Biochemist: How does a binder cover exposed hydrophobic side chains while satisfying the backbone groups and arginines around them? That is the problem on this HTH LytTR-type domain-containing protein from Clostridia.

The target sequence: MRTRIEQVGEHDPEEIVIRCRQITPEIESMALKIGSTDKHPVLPSFFKGDMQYYLSLAEIVFFETDAERVFAHTVNDSFETRMRLYALEAVLPGNFVRVSRSAIVNIQQVYSIQKGITGVSLIAFRKTHKVIYCSRMYRSNLIRKMEARG

The starting 93-residue minibinder: DADEAGRRRAGAFIARMQARRKSFKSFKAYVRAFRREARAEVAKHPNDFLRNALRARLRFLRLELALRRGEVSDEDVESAGGDDEDDEDDEDD

Computed backbone of the complex, before any changes:
Amino acid sequence: MRTRIEQVGEHDPEEIVIRCRQITPEIESMALKIGSTDKHPVLPSFFKGDMQYYLSLAEIVFFETDAERVFAHTVNDSFETRMRLYALEAVLPGNFVRVSRSAIVNIQQVYSIQKGITGVSLIAFRKTHKVIYCSRMYRSNLIRKMEARG
Amino acid sequence: DADEAGRRRAGAFIARMQARRKSFKSFKAYVRAFRREARAEVAKHPNDFLRNALRARLRFLRLELALRRGEVSDEDVESAGGDDEDDEDDEDD
Repeated sequence: MRTRIEQVGEHDPEEIVIRCRQITPEIESMALKIGSTDKHPVLPSFFKGDMQYYLSLAEIVFFETDAERVFAHTVNDSFETRMRLYALEAVLPGNFVRVSRSAIVNIQQVYSIQKGITGVSLIAFRKTHKVIYCSRMYRSNLIRKMEARG
Repeated sequence: DADEAGRRRAGAFIARMQARRKSFKSFKAYVRAFRREARAEVAKHPNDFLRNALRARLRFLRLELALRRGEVSDEDVESAGGDDEDDEDDEDD
């Protein structure tokens, strides 16, 4: 993929254009990451019904899907977000790690990871008894990210 | 403070059981012992965090048995269990 940078006039709008033959999830993820680091990142909004809540990302322990809906879990509570997991993965800080098709965890809050006899792992957290399973396919990336956290 | 005490006790219990893992004749035997000893631990030290943490770990161990037996797939592990009743018994095969 070729890149170029073009300086525009003081009053011209700034933009990033990705020219592609097909829009793929990888290209959408790239566009979201670029947008989120510039000035107005696309951050998740949190809901209970019609009520919107303003949470710090530090309060989030994990995101999990349930019946086509995505929920952000704190220590004692959960909130719906309107973003799909792939979009969340693209805009969230690097301490949020995908651990299965249905879950993203905040590795700063992970207390322990137990590898089971089948290769599925159990993720436990510091402040809550809530747990998340990590599938075999996602385990190596999770362990690598845990070892690099710091 | 009660949650912190429960967390510490749950961690210590799990560590003791894990250290003994290889002394059991089978994984099924380990899971049965975990269930029995977890009940005793909660009865001796009533605590909501401890009870819930040990229940979550027992659910995971039972999920592993189901995965090993081919009763569920790896893709089905998300939200794989509701609360299990402690009065179910499996026969050894």

Structural biologist: The structures are computed, and every effect on binding is a judgment of the modelled interface, with nothing measured. The binder lays its third helix across the target's strands, and an acidic stretch after it meets the target's R101 and R136. Each step is compared with the template, the best design so far.

Biochemist: What does F27L do in the second helix?

Structural biologist: It is predicted to be neutral, so the template stays. Leucine rests against target I117 as phenylalanine does, suggesting that this hydrophobic contact needs no aromatic ring.

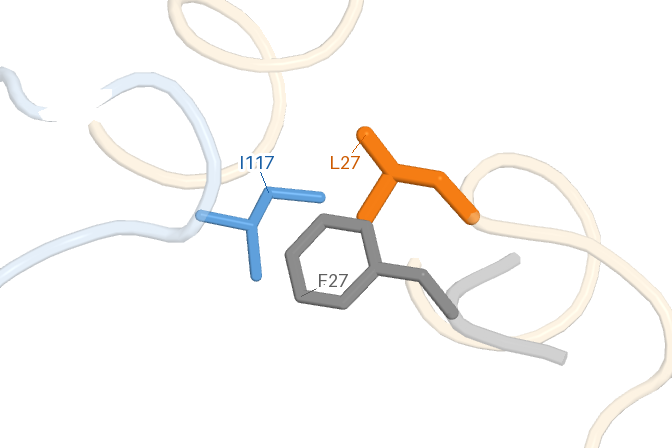
F27L beside target I117, with the old side chain gray, the new one orange and the target's residues blue. These views use one predicted model apiece and draw its polar contacts as dashes; only those that persist from model to model count as bonds in the text.

Biochemist: And E78G, in the fourth helix?

Structural biologist: That mutation is predicted to be strongly beneficial and enters the template. Glutamate lies against target S102, which glycine only grazes, and binder D74 gains a hydrogen bond to the target's M137 backbone. Removing a bulky, charged group may let this region settle closer.

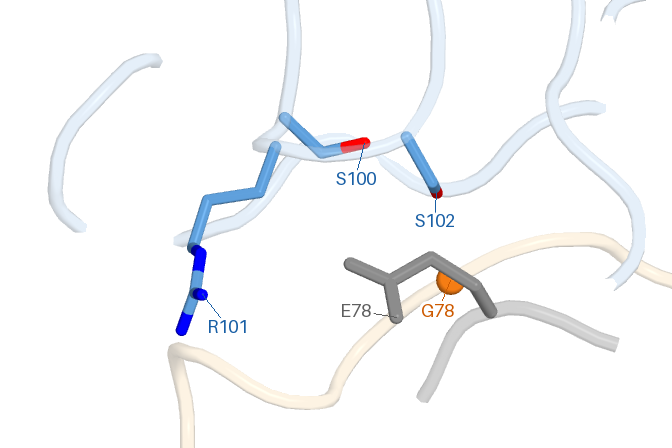
E78G with target S100, R101 and S102.

Biochemist: What about E64Q in the binder's third helix?

Structural biologist: The prediction is neutral, and glutamate stays. Both side chains hydrogen-bond to target T118 and the backbone of I117 and T118, so those bonds probably matter more than charge. Binder D74 loses its bond to target M137 without evident cost.

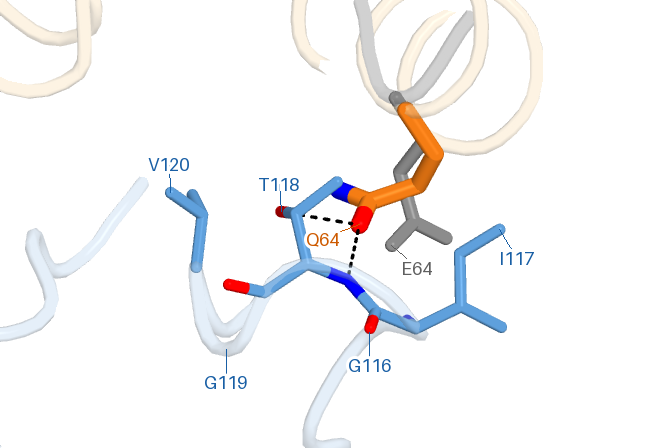
E64Q against target residues G116 through V120.

Biochemist: How does A56N+R57Q fare, earlier in that helix?

Structural biologist: The pair is predicted to be highly beneficial, and both are carried forward. Asparagine keeps alanine's contact with target V131 and adds a hydrogen bond to the H129 backbone. Glutamine retains arginine's bond to target Q114 but leaves L122. Binder R7 also gains bonds to the target's F125 and R126 backbone, and binder F60 reaches Q114. Amides seem to suit these polar partners, though neither mutation can be credited alone.

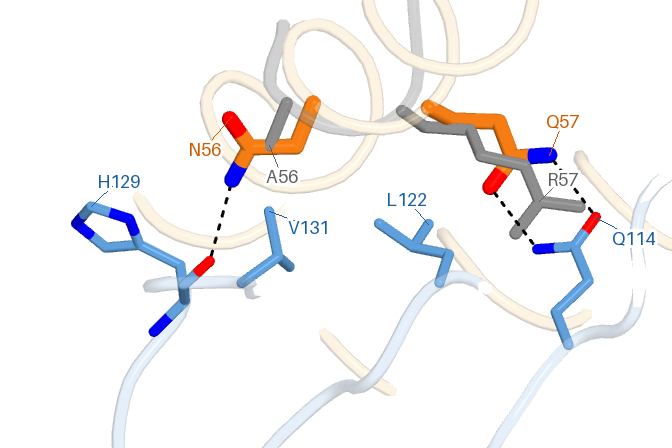
A56N+R57Q with target Q114, L122, H129 and V131.

Biochemist: What happens with N56P?

Structural biologist: It is predicted to be deleterious, so asparagine remains. Proline still touches target V131 but cannot donate a hydrogen bond to H129, and it may distort the helix. Binder F49 also loses target T128, and binder R7 its bond to target R126.

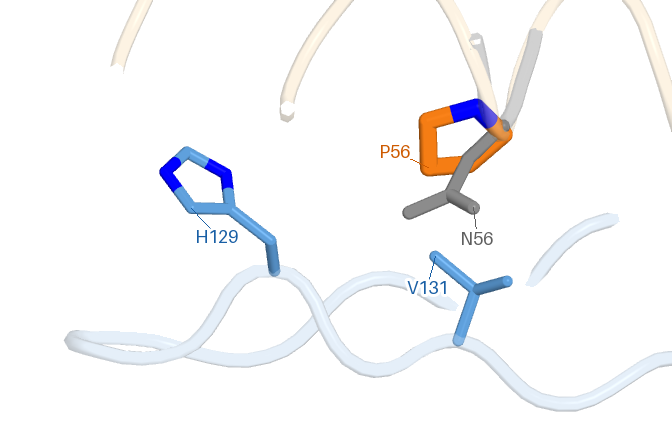
N56P beside target H129 and V131.

Biochemist: And R59L, a turn further along?

Structural biologist: This step is predicted to be neutral and is not kept. Either residue merely brushes target Y133, so leucine probably has little to bury.

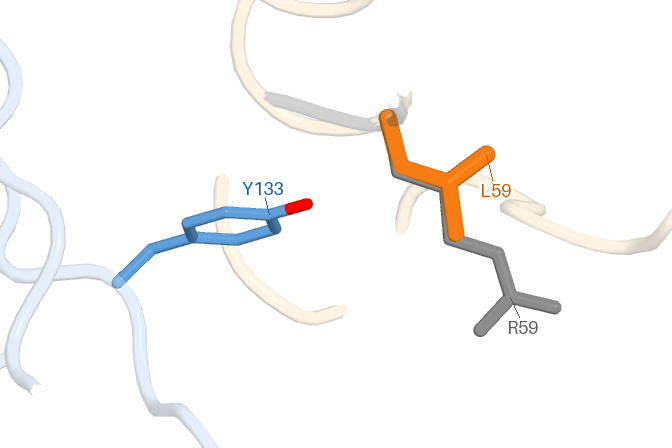
R59L near target Y133.

Biochemist: What comes of L63V+G78S?

Structural biologist: Together they are predicted to be deleterious, and the template stands. Valine keeps leucine's contact with target Y133, serine hydrogen-bonds to the target's own E64, and binder S79 gains target V131 and Y133. However, binder F60, R68 and D74 each give up a contact. The interface may rearrange unfavorably, but either mutation could be responsible.

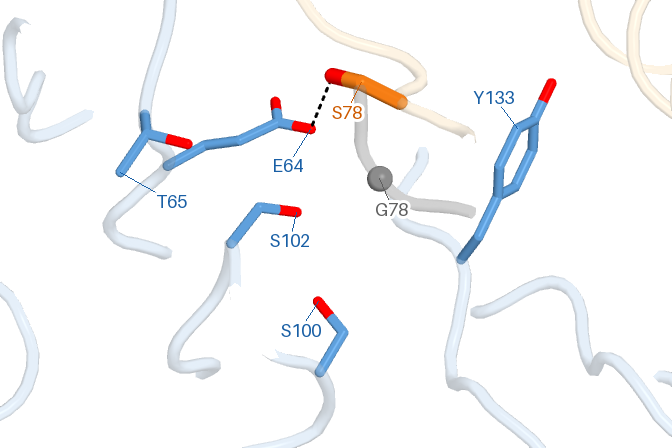
G78S with target E64, T65, S100, S102 and Y133.

Biochemist: Back in the second helix, what about F27W?

Structural biologist: Its predicted effect is neutral, leaving phenylalanine in place. Tryptophan also leans on target I117, which appears to accept hydrophobic partners of quite different sizes.

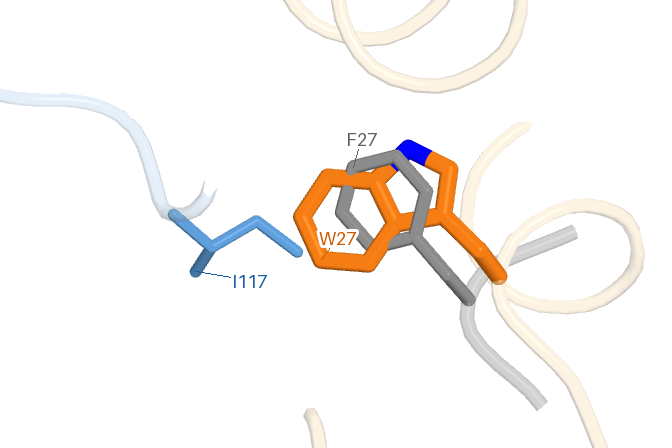
F27W beside target I117.

Biochemist: What does Q18D do in the first helix?

Structural biologist: It is predicted to be neutral, so glutamine stays. Q18 only skims target Q114 in this template, and aspartate finds no lasting partner, so little seems to be at stake.

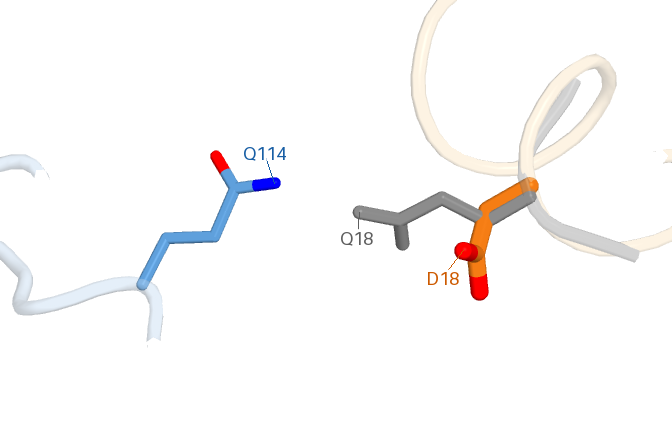
Q18D near target Q114.

Biochemist: How about N52K+F60W?

Structural biologist: That combination is predicted to be deleterious and is set aside. Lysine stays against target H129 but loses asparagine's hydrogen bond. Tryptophan reaches target K115 while giving up V120 and S121, and binder R7, R68 and D74 lose contacts too. The larger ring may fit this patch poorly, though its effect cannot be separated from the lysine's.

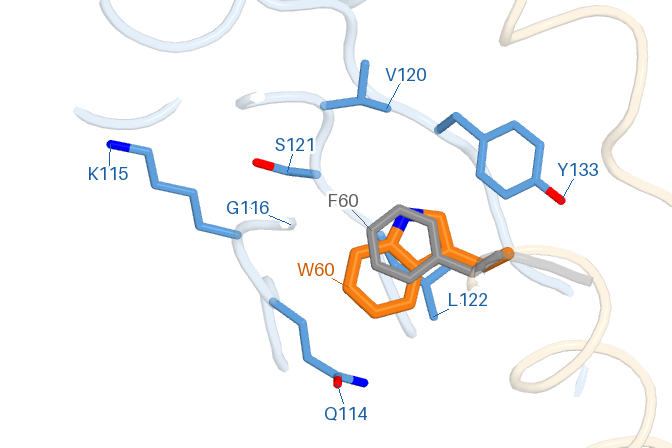
F60W with target Q114, K115, G116, V120, S121, L122 and Y133.

Biochemist: And D74Y, in the loop after the third helix?

Structural biologist: Tyrosine is predicted to be deleterious, so aspartate remains. The carboxylate forms a salt bridge with target R136 and accepts hydrogen bonds from the R136 and M137 backbone. Tyrosine trades these for a bond to the target's T118 backbone and contact with V120, which binder L67 loses. Binder E75's salt bridge to target R101 also breaks. The ring plausibly displaces its neighbors.

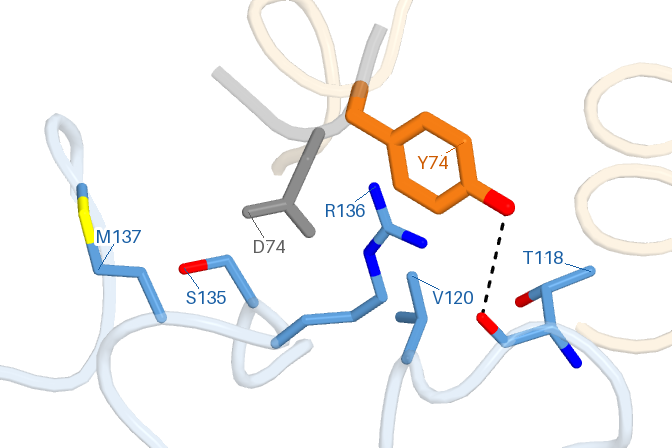
D74Y with target T118, V120, S135, R136 and M137.

Biochemist: What follows from R7F in the first helix?

Structural biologist: The call is neutral, and the template is unchanged. Phenylalanine keeps the contact with target Y111 but loses arginine's bonds to the F125 and R126 backbone. The contacts don't explain why that is tolerated.

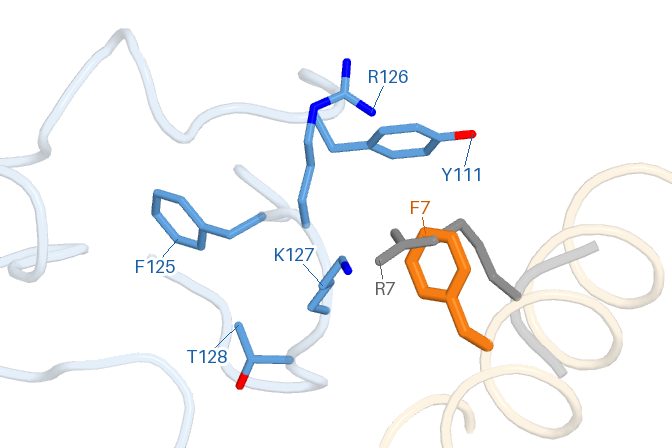
R7F with target Y111 and F125 through T128.

Biochemist: What about Q57F+D74Q?

Structural biologist: This step is predicted to be deleterious, and neither mutation is kept. Phenylalanine replaces the hydrogen bond to target Q114 with packing against Q114 and L122. Glutamine at 74 bonds to the target's T118 and R136 backbone but lacks the salt bridge and the M137 bond. Lost polar pairing at either position could account for it.

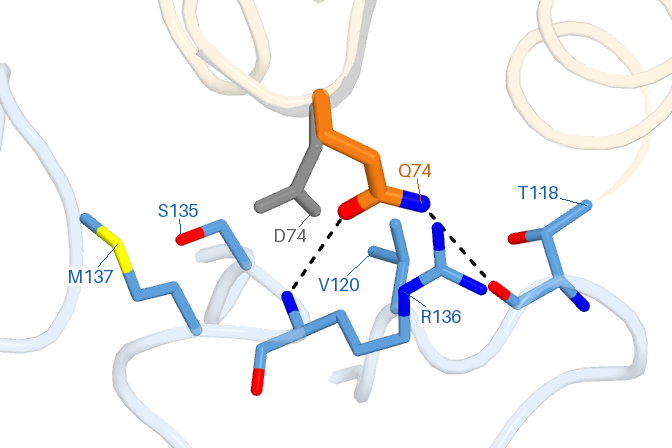
D74Q with target T118, V120, S135, R136 and M137.

Biochemist: And D74Y+V77A?

Structural biologist: The pair is predicted to be deleterious, so the template holds. Tyrosine again forfeits the salt bridge, while alanine loses valine's contact with target V120 and hardly reaches Y133. The binder also shifts on the target. Since D74Y is unfavorable alone, alanine's share is uncertain.

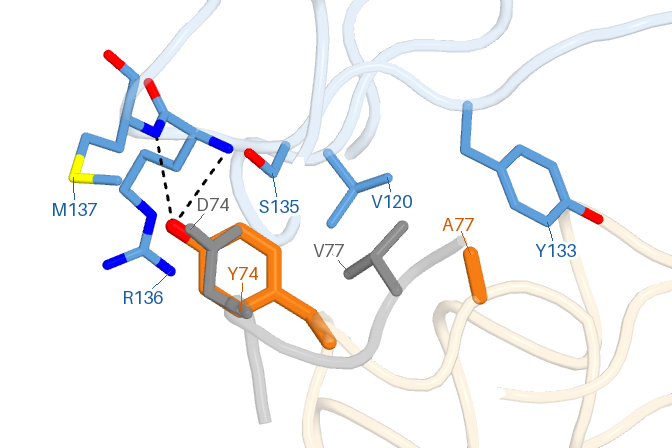
D74Y+V77A with target V120, Y133, S135, R136 and M137.

Biochemist: What does G11D do in the first helix?

Structural biologist: It is predicted to be beneficial and joins the template. Where glycine has no persistent partner, aspartate hydrogen-bonds to target Y111, and binder R7 gains a bond to the target's T128 backbone. A carboxylate suits a tyrosine hydroxyl, and replacing glycine may also steady the helix.

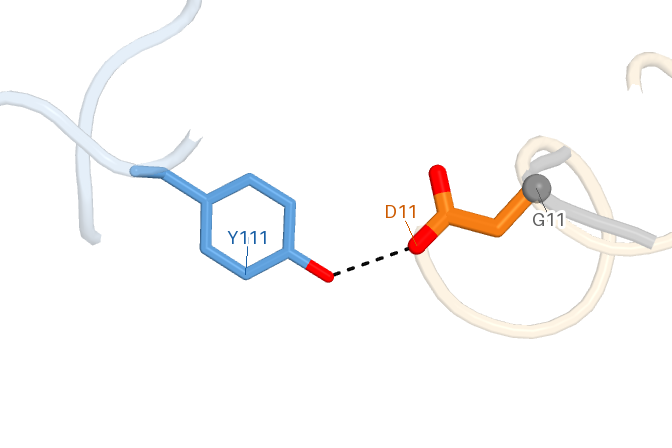
G11D beside target Y111.

Biochemist: How does D74H+E75D compare?

Structural biologist: It is predicted to be neutral and is not adopted. Histidine touches target T118 and R136, and the shorter acid touches R101, but both salt bridges and D74's backbone bonds disappear. The contacts leave this tolerance unexplained, and it suggests that a charge at 74 is not essential.

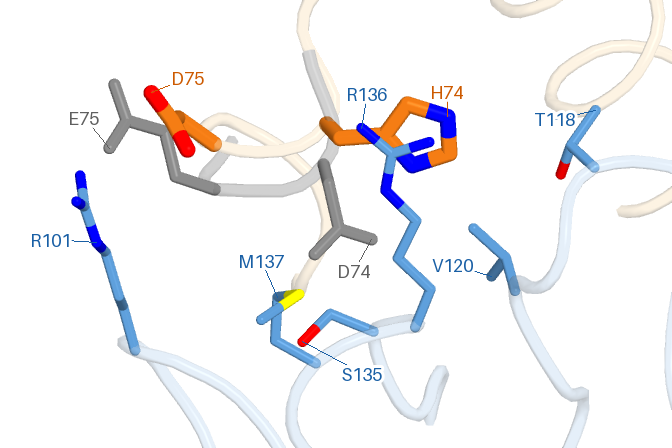
D74H+E75D with target R101, T118, V120, S135, R136 and M137.

Biochemist: And R68N in the third helix?

Structural biologist: A neutral effect is predicted, so arginine stays. It lies along target I117 and T118, which the shorter asparagine scarcely reaches, implying that this packing contributes little.

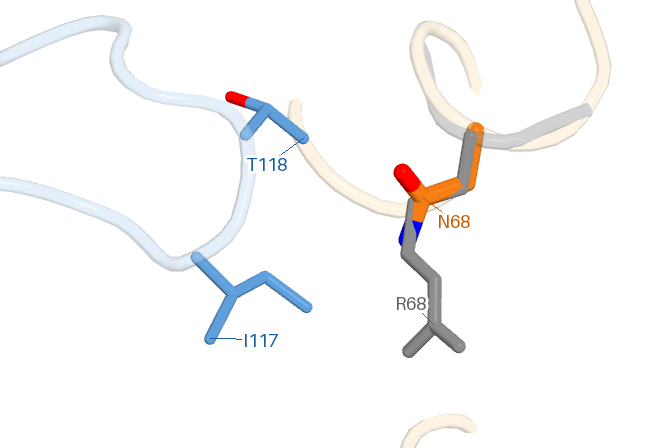
R68N near target I117 and T118.

Biochemist: Which design comes out best overall?

Structural biologist: The one carrying G11D+A56N+R57Q+E78G, which is predicted to bind far better than the start and has a confidently modelled interface.

Its sequence: DADEAGRRRADAFIARMQARRKSFKSFKAYVRAFRREARAEVAKHPNDFLRNALRNQLRFLRLELALRRGEVSDEDVGSAGGDDEDDEDDEDD

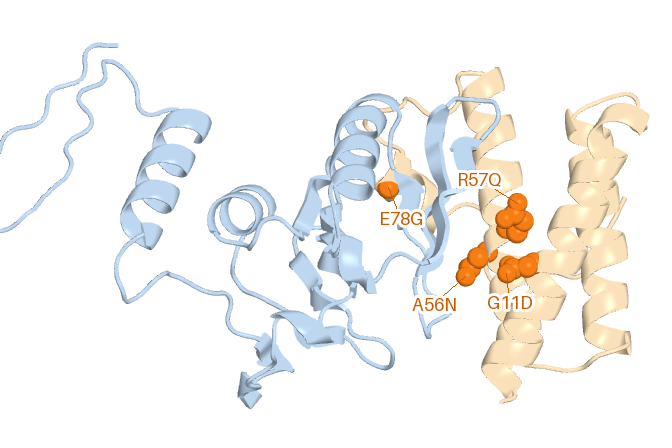
The final complex, with the target pale blue, the binder pale orange and side chains that differ from the start as orange spheres.

Biochemist: So what does this target want from a binder?

Structural biologist: The predictions favor a hydrophobic center, with binder F60, L63, L67 and V77 covering the patch formed by target V120, L122 and Y133. Around it they favor hydrogen-bonding side chains: aspartate at 11 for target Y111, amides at 56 and 57 for the target's H129 backbone and Q114, and glutamate or glutamine at 64 for its I117 and T118 loop. Aspartate at 74 suits target R136, and glycine is much preferred to glutamate at 78. Binder positions 7, 18, 27, 59 and 68 tolerate the replacements tried.

The predictions disfavor proline at 56 and tyrosine at 74. They also go against L63V+G78S, N52K+F60W and Q57F+D74Q, although that evidence applies only to the pairs.